Reshaping a nanobody against a cupin domain-containing protein

The nanobody in this exercise covers a surface of strands and loops on its target, a cupin domain-containing protein. Aromatic and aliphatic side chains lie there among polar and charged ones. Every structure and every change in binding described here comes from computation, not from experiment.

The target sequence is: MMFKKIIIPKEELQFRQDGFDNKYLINEGSRAIGLFAISKNQEIPAQISAQDVCFFIIEGNIEVMLDDKNFNMKEGELLLIPKQTAYTVKMIEDTKFLTVRM

The starting nanobody is: EVQLVESGGGLVQTGGSLRLSCTASGSITKFSTMGWYRQVPGTQYELVAGIDFFGVTKYEDSVKGRFTISRDNAKNTLYLQMNSLKPEDTGMYYCAGKLGNRAGNSWGQGTQVTVSS

Backbone model:
């Protein structure tokens, strides 16, 4: 728990050669805020979430596919994905991002 | 094909702790979800705890606050830390994972957990 402290998200994470790095700032039942650093070589399997999900790009570039639409996301961009929606994520570059689940 | 092998089961007294491990023959980051299931004889399998690719966890109500699911991607290992064990937790525990969009889970062979009074 990192309450009452200024957090610089891109400084909380390092890219890894074997796997990825992540840190949950909040992870309480049905609500979570997570930070991720994922390299372009990491494949992410298809996902479907019981919660609404926000992706916010801290640095890098990903492609998100949902409802047969592709969203190319870069630094500073945010995408909201409704609960119970299947989506895929492709790493275009080594990327750091934040997720919110609510 | 990824093989899953559980370990860490055994006999423990009420109030005790056990840590289960599930080692995969390949990268566990290929699973969209992984989880621990248990079976009391004569019943269906029930999900005890699950974790998805992003690390979002889910617990059966009866184990919340006592059990913790975790994983170590570098070691291709899934864990279940079981604290404050009760006789009701007795059962065969299975590690399972769903690969991408495939139907069905890959299953381990199970490890027995027995909690004595």
């Amino acid at each position: 728990m990192m309450f009452k402290k200024i957090i610089i998200p891109k400084e909380e994470l390092q890219f890894r050669q074997d796997g990825f790095d992540n840190k949950y700032l909040i992870n309480e039942g049905s609500r979570a805020i997570g930070l991720f650093a994922i390299s372009k070589n990491q494949e992410i399997p298809a996902q479907i979430s019981a919660q609404d999900v926000c992706f916010f790009i801290i640095e890098g570039n990903i492609e998100v596919m949902l409802d047969d639409k592709n969203f190319n996301m870069k630094e500073g961009e945010l995408l909201l994905i409704p609960k119970q929606t299947a989506y895929t994520v492709k790493m275009i570059e080594d990327t750091k991002f934040l997720t919110v689940r609510m | 094909e990824v093989q899953l092998v559980e370990s860490g089961g055994g006999l423990v007294q009420t109030g005790g702790s056990l840590r289960l491990s599930c080692t995969a023959s390949g990268s566990i980051t290929k699973f969209s979800t992984m989880g621990w299931y248990r079976q009391v004889p004569g019943t269906q399998y029930e999900l005890v705890a699950g974790i998805d690719f992003f690390g979002v966890t889910k617990y059966e109500d009866s184990v919340k606050g006592r059990f913790t699911i975790s994983r170590d991607n570098a070691k291709n290992t899934l864990y279940l830390q079981m604290n404050s064990l009760k006789p009701e937790d007795t059962g065969m525990y299975y590690c399972a994972g769903k690969l991408g969009n495939r139907a069905g889970n890959s299953w381990g062979q199970g490890t027995q957990v027995t909690v004595s009074s």

Residues are numbered sequentially along each chain, without an antibody numbering scheme. Substitutions are always in the binder, within its antigen-binding loops CDR1, CDR2 and CDR3. Each mutant is built from the running best, which at first is the starting nanobody.

1. Begin with leucine in place of Phe54 in CDR2. The phenylalanine rests against the target's Phe36, Gln47, Phe55 and Phe97, and its backbone hydrogen-bonds to target Tyr24. The substitution severely compromises predicted affinity. The model cannot place the mutant reliably, so its contacts are unknown. Leucine is hydrophobic too, which suggests that this aromatic pocket also calls for the size or flat shape of a ring.

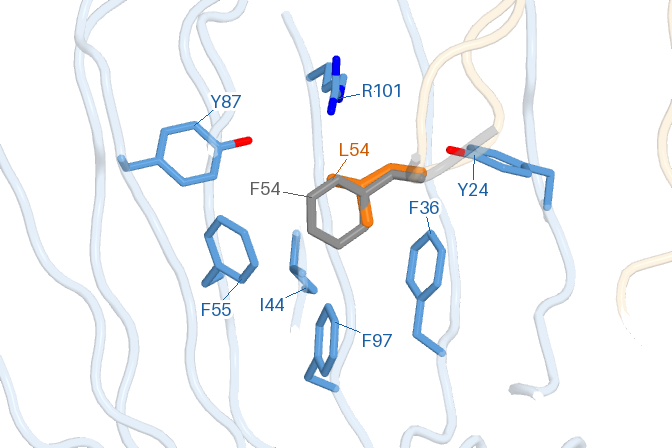
Leucine in place of Phe54 near target Tyr24, Phe36 and Phe97, with the old side chain gray, the new one orange and the target's residues blue. Each close-up shows one of several predicted models, with close polar atoms joined by dashes; the description keeps to bonds found in a majority of the models.

2. This mutant has arginine in place of Ser32 and glutamate in place of both Phe53 and Gly55. Ser32 touches target Pro45, Phe53 lies against target Phe20, Ile38, Ile44 and Pro45, and Gly55 grazes target Tyr24 and Asn27. Think of the combination as a large downgrade to predicted binding. No dependable complex emerges. Putting a charge on the hydrophobic patch beneath Phe53 is plausibly costly, though the other substitutions may contribute.

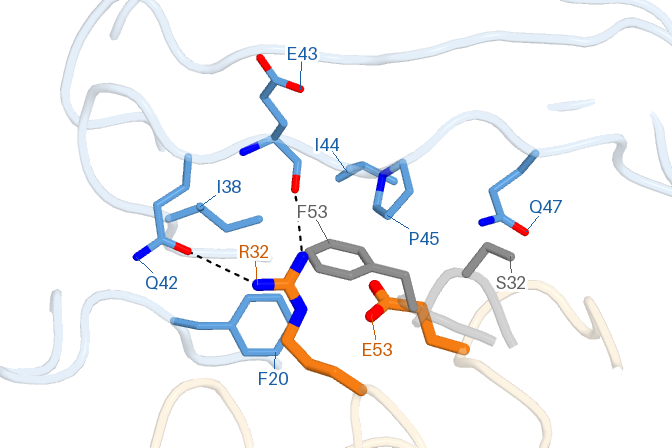
Glutamate in place of Phe53 and arginine in place of Ser32, with target Phe20, Ile44 and Pro45.

3. Now try isoleucine in place of Lys58, arginine in place of Lys98 and proline in place of Ala103. None of the original residues, in CDR2 and CDR3, keeps a steady hold on the target. Modelled in complex, the mutant is seemingly a weaker binder. Its placement is uncertain, and the contacts do not explain the loss.

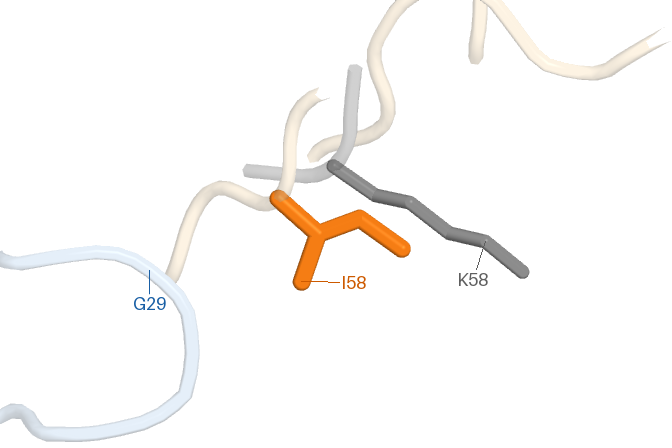
Isoleucine in place of Lys58, with target Gly29.

4. Here we have tryptophan in place of both Phe31 and Phe54, with asparagine in place of Asp52. Phe54 occupies the aromatic pocket, while Phe31 skims target Pro45 and Asp52 skims target Gln47 and Arg101. Versus the running best, this mutant is predicted to bind worse. Its new contacts cannot be trusted. Tryptophan may be too bulky for the pocket, but its effect is not separated from the others.

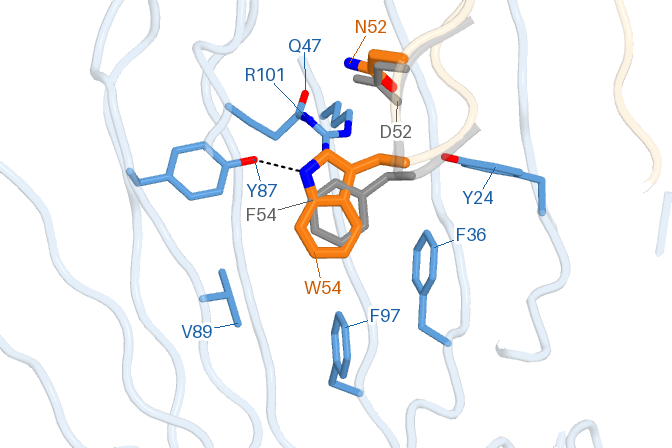
Tryptophan in place of Phe54 and asparagine in place of Asp52, with target Tyr24, Phe36 and Gln47.

5. Take valine in place of Phe54, glutamine in place of Val56 and tryptophan in place of Asn101. Close to the pocket holding Phe54, Val56 leans on target Arg101, while the binder's Asn101 just reaches target Ala46. With these substitutions, the complex is expected to form far less readily. The model finds no convincing arrangement. Valine probably leaves much of the pocket empty, although any of the changes could matter.

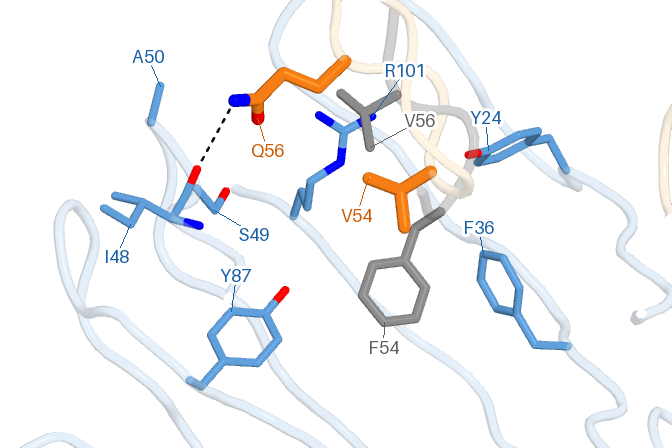
Valine in place of Phe54 and glutamine in place of Val56, with target Tyr24, Phe36 and Arg101.

6. Next comes lysine in place of Thr29, with leucine in place of both Ser32 and the pocket residue Phe54. In CDR1, Thr29 hydrogen-bonds to target Gln42 and Ser32 meets target Pro45. The set sharply compromises computed affinity, leaving no reliable pose. Leucine at position 54 is damaging alone in mutant 1, so we learn little about the CDR1 substitutions.

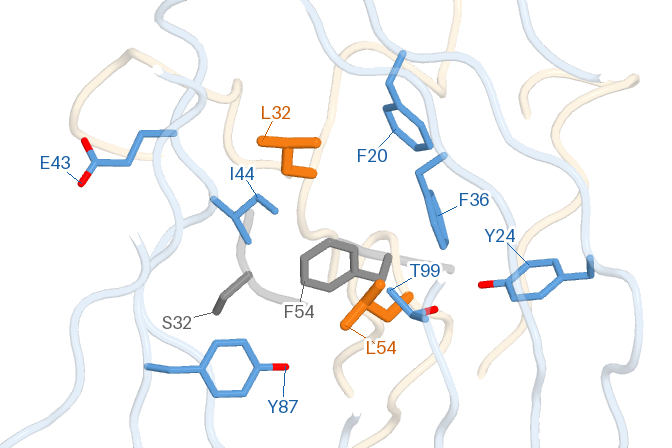
Leucine in place of both Phe54 and Ser32, with target Phe20, Tyr24, Phe36 and Ile44.

7. Consider tyrosine in place of Phe53, the CDR2 ring that covers target Phe20, Ile38, Ile44 and Pro45. Count this as a major downgrade to modelled binding. The mutant's position on the target is unresolved. Tyrosine adds only a hydroxyl, so the patch probably lacks either room for that group or a hydrogen-bond partner to repay its removal from water.

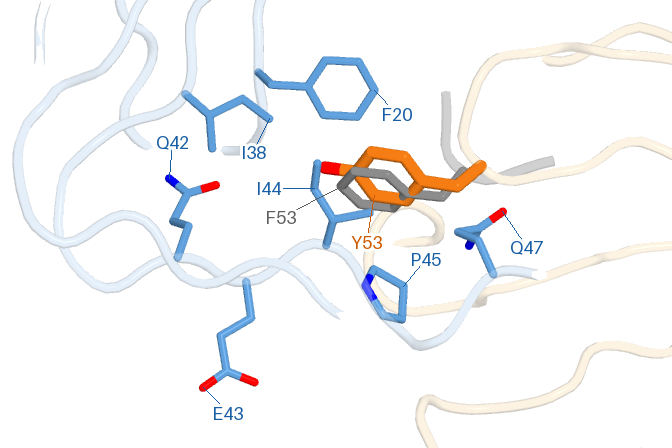
Tyrosine in place of Phe53, with target Phe20, Ile38, Ile44 and Pro45.

8. This mutant carries glutamine in place of Asp52, a CDR2 residue in light contact with target Gln47 and Arg101. Modelled with the target, it appears to be a weaker binder. There is no firm structure to inspect. Aspartate's negative charge may complement the target arginine, or its short side chain may support the loop bearing Phe53 and Phe54.

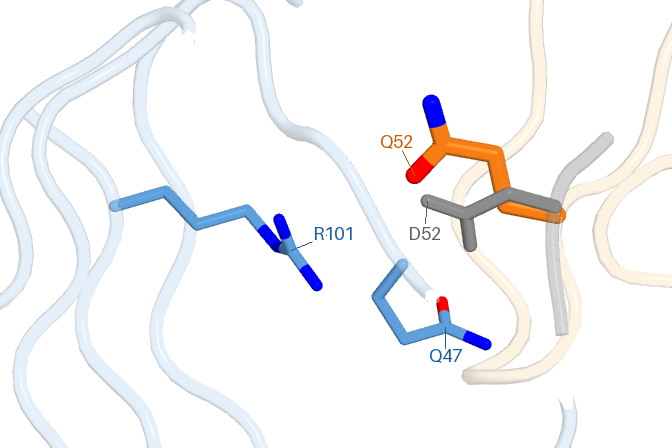
Glutamine in place of Asp52, with target Gln47 and Arg101.

9. Combine methionine in place of Phe31, aspartate in place of Ser32 and tyrosine in place of Phe53. The original residues gather around target Pro45, with Phe31 only brushing it. Versus the running best, the mutant is predicted to bind far worse. Its contacts remain undefined, but the tyrosine could account for the loss, given its effect alone in mutant 7.

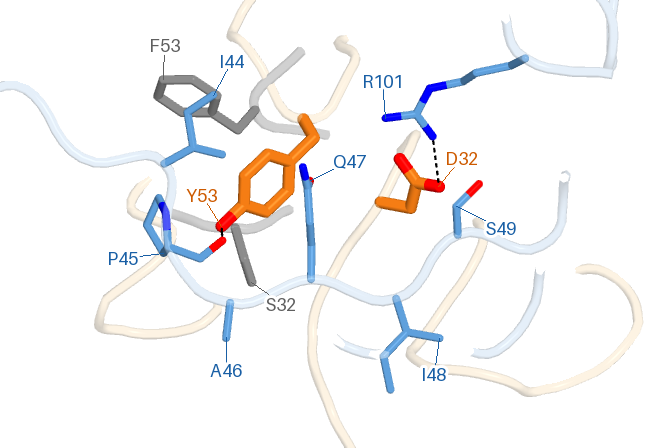
Tyrosine in place of Phe53 and aspartate in place of Ser32, with target Ile44, Pro45 and Ala46.

10. Now put arginine in place of Ser32 with no other change. The serine sits against target Pro45. After this substitution, the complex is expected to form less readily. No trustworthy pose results; a long, charged side chain may be hard to fit so close to the target loop. The starting nanobody is still the running best.

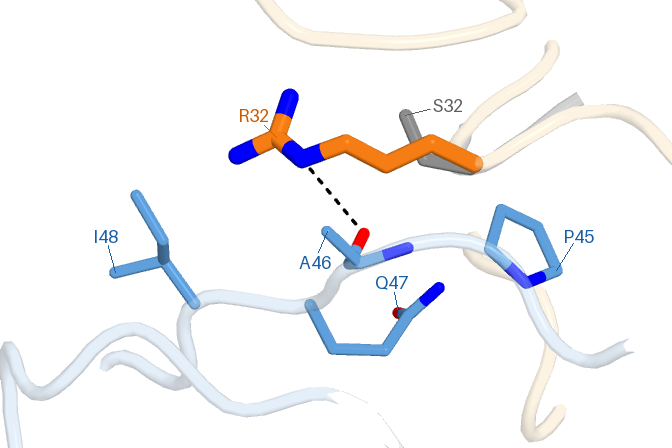
Arginine in place of Ser32, with target Pro45, Ala46, Gln47 and Ile48.

11. Try isoleucine in place of both Val56 and Asn101, with arginine in place of Leu99. Val56 contacts target Arg101; in CDR3, Leu99 has no lasting contact and Asn101 grazes target Ala46. The combination boosts predicted affinity and becomes the running best. Ile56 reaches target Tyr24 as well as Arg101, Ile101 lies along target Ala46, Gln47, Ile48 and Ala86, and Arg99 brushes target Pro45. The binder's Ser32 trades its Pro45 contact for a hydrogen bond to the backbone of target Ala46. Broader nonpolar packing is the likely benefit, though no single substitution can claim it.

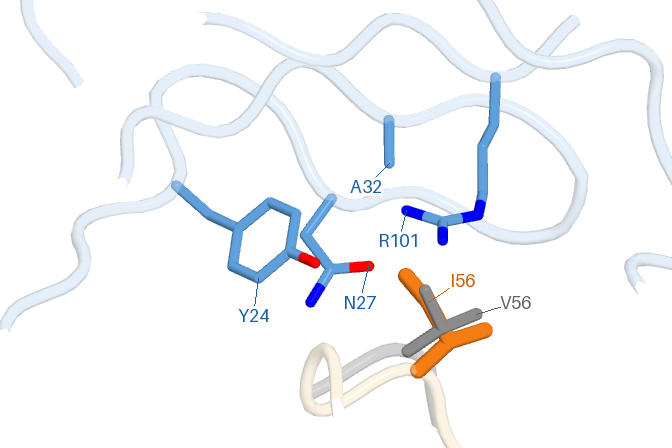
Isoleucine in place of Val56, with target Tyr24, Asn27, Ala32 and Arg101.

12. This mutant has leucine in place of Phe53, which covers the patch of target Phe20, Ile38, Ile44 and Pro45. Think of it as a steep downgrade to predicted binding. The model does not settle on a complex. With both leucine and tyrosine faring poorly, the patch seems to favor a ring that is entirely nonpolar.

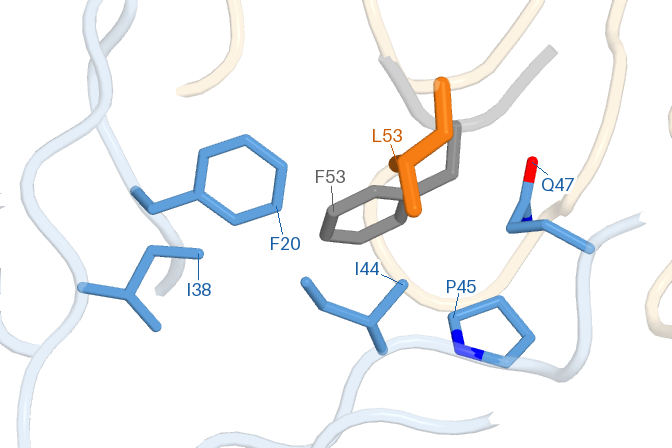
Leucine in place of Phe53, with target Phe20, Ile38, Ile44 and Pro45.

13. Take asparagine in place of Phe54, leucine in place of Arg99 and phenylalanine in place of Ile101. In the running best, Phe54 adds target Ile44, Tyr87 and Arg101 to its earlier neighbors, Arg99 skims target Pro45, and Ile101 covers target Ala46 to Ile48 and Ala86. The modelled mutant is seemingly a much weaker binder, with no well-defined pose. A small polar amide is probably a poor filling for the aromatic pocket, and the CDR3 changes may add to the cost.

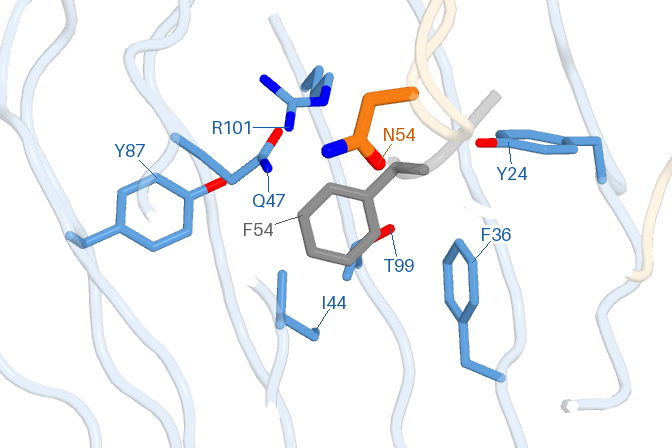
Asparagine in place of Phe54, with target Tyr24, Phe36, Ile44 and Tyr87.

14. Next are asparagine in place of Asp52, tyrosine in place of Phe54 and tryptophan in place of Ile101. The original residues all border target Gln47: Asp52 lightly, Phe54 from the pocket and Ile101 from CDR3. Against the running best, this mutant binds far worse in the prediction. Its contacts cannot be assigned. A buried hydroxyl, a lost charge or an oversized CDR3 side chain could each be responsible.

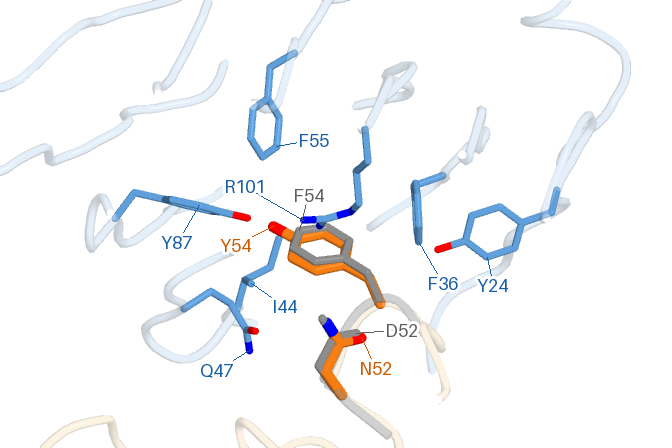
Tyrosine in place of Phe54 and asparagine in place of Asp52, with target Tyr24, Phe36 and Gln47.

15. Consider leucine in place of Thr29, which in the running best rests on target Phe20. With this substitution, the complex is expected to form more readily, and the mutant becomes the running best. Leu29 rests on the same ring, where a larger nonpolar side chain may fit better. Elsewhere, Phe53 loses contact with target Ile38, and Phe54 with target Tyr87 and Arg101, so contacts alone do not explain the gain.

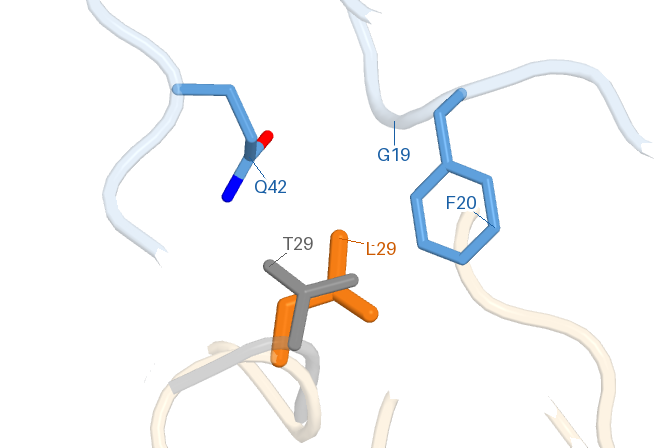
Leucine in place of Thr29, with target Gly19, Phe20 and Gln42.

16. Combine glycine in place of Ser32, arginine in place of Ile56 and leucine in place of Ile101. Ser32 hydrogen-bonds to target Ala46, Ile56 touches target Tyr24 and Arg101, and Ile101 spans target Ala46 to Ile48 and Ala86. These substitutions greatly compromise predicted affinity. Gly32 bonds through its backbone to target Gln47, and Leu101 retains only target Ala46 and Ile48. Arg56 hydrogen-bonds to the backbone of target Gly29 but lies against the likewise positive target Arg101. Repulsion and reduced packing plausibly outweigh the new bonds, including one between the backbones of binder Ala74 and target Asp18.

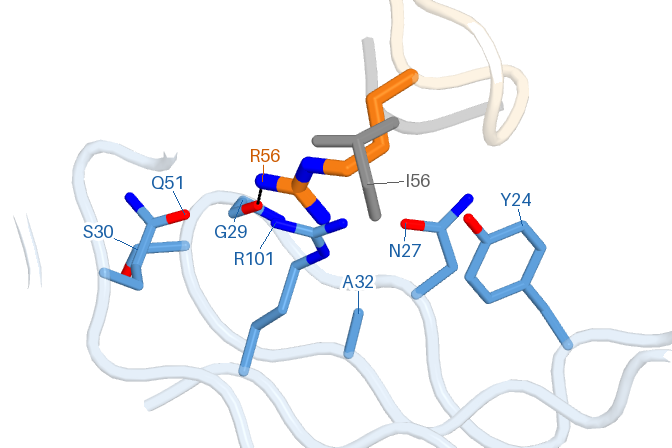
Arginine in place of Ile56, with target Tyr24, Gly29 and Arg101.

17. Try tyrosine in place of Lys30, threonine in place of Gly55 and proline in place of Gly104. Lys30 just reaches target Pro45, Gly55 grazes target Tyr24 and Asn27, and Gly104 has no regular partner on the target. Think of this set as an upgrade to computed binding; it is carried forward. Thr55 hydrogen-bonds to target Asn22, while Tyr30 and Pro104 engage the target no more than their predecessors. The binder's Arg99 now forms a salt bridge with target Glu43 and settles against Pro45, although Phe54 loses touch with target Phe55. The new polar contacts may explain the gain, perhaps helped by proline stiffening CDR3, but the contributions cannot be separated.

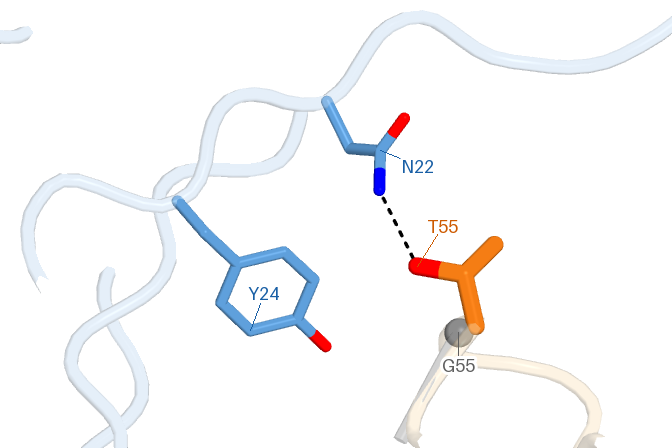
Threonine in place of Gly55, with target Asn22 and Tyr24.

18. This mutant has glycine in place of Ile101, which lies against target Ala46, Gln47 and Ile48. Modelled in complex, it looks like a weaker binder and is set aside. Gly101 makes no sustained contact, and the hydrogen bond from binder Ser32 to target Ala46 disappears. The isoleucine therefore seems to supply useful packing and may also steady the neighboring interface.

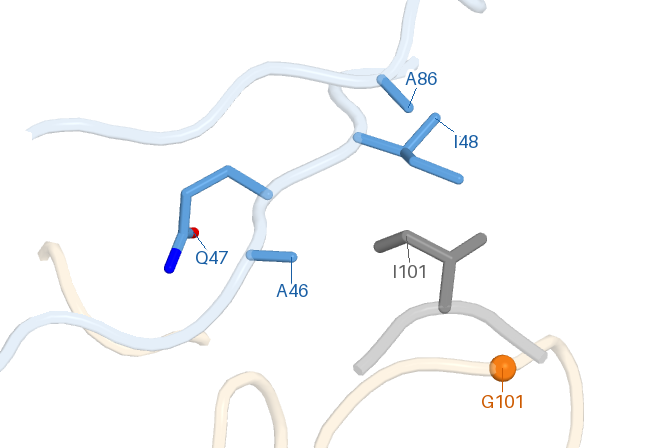
Glycine in place of Ile101, with target Ala46, Gln47, Ile48 and Ala86.

The best design overall is mutant 17, which also inherits the substitutions of mutants 11 and 15. It carries Leu29, Tyr30, Thr55, Ile56, Arg99, Ile101 and Pro104. It is predicted to bind far better than the starting nanobody, and its interface is modelled with confidence.

Its sequence is: EVQLVESGGGLVQTGGSLRLSCTASGSILYFSTMGWYRQVPGTQYELVAGIDFFTITKYEDSVKGRFTISRDNAKNTLYLQMNSLKPEDTGMYYCAGKRGIRAPNSWGQGTQVTVSS

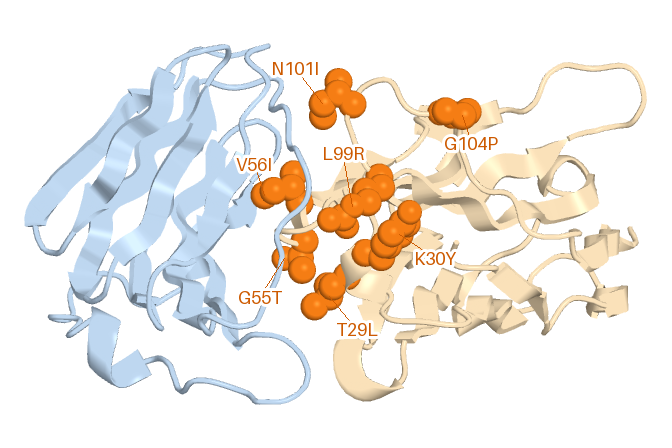
The whole final complex, with the target pale blue, the binder pale orange and the side chains that differ from the start as orange spheres.

For this target, the predictions favor a binder centered on phenylalanines at positions 53 and 54. Phe53 covers target Phe20, Gln42, Ile44 and Pro45. Phe54 sits among target Phe36, Gln47 and Phe97, with its backbone bonded to target Tyr24. Every mutant that alters either has weaker predicted binding, even when the replacement is hydrophobic or aromatic.

Around that center, the predictions favor aliphatic side chains: leucine at 29 against target Phe20, isoleucine at 101 along target Ala46 to Ile48, and isoleucine at 56 against target Tyr24 and Arg101. The favored polar contacts link Ser32 to the backbone of target Ala46, Thr55 to target Asn22 and Arg99 to target Glu43. The case for Thr55, Ile56 and Arg99 is less direct, since each is tested only in combination.

The predictions also favor keeping Asp52, despite its light contacts. They argue against arginine at binder position 32, against removing the side chain at binder position 101 and, more tentatively, against a positive charge at position 56 beside the target's Arg101.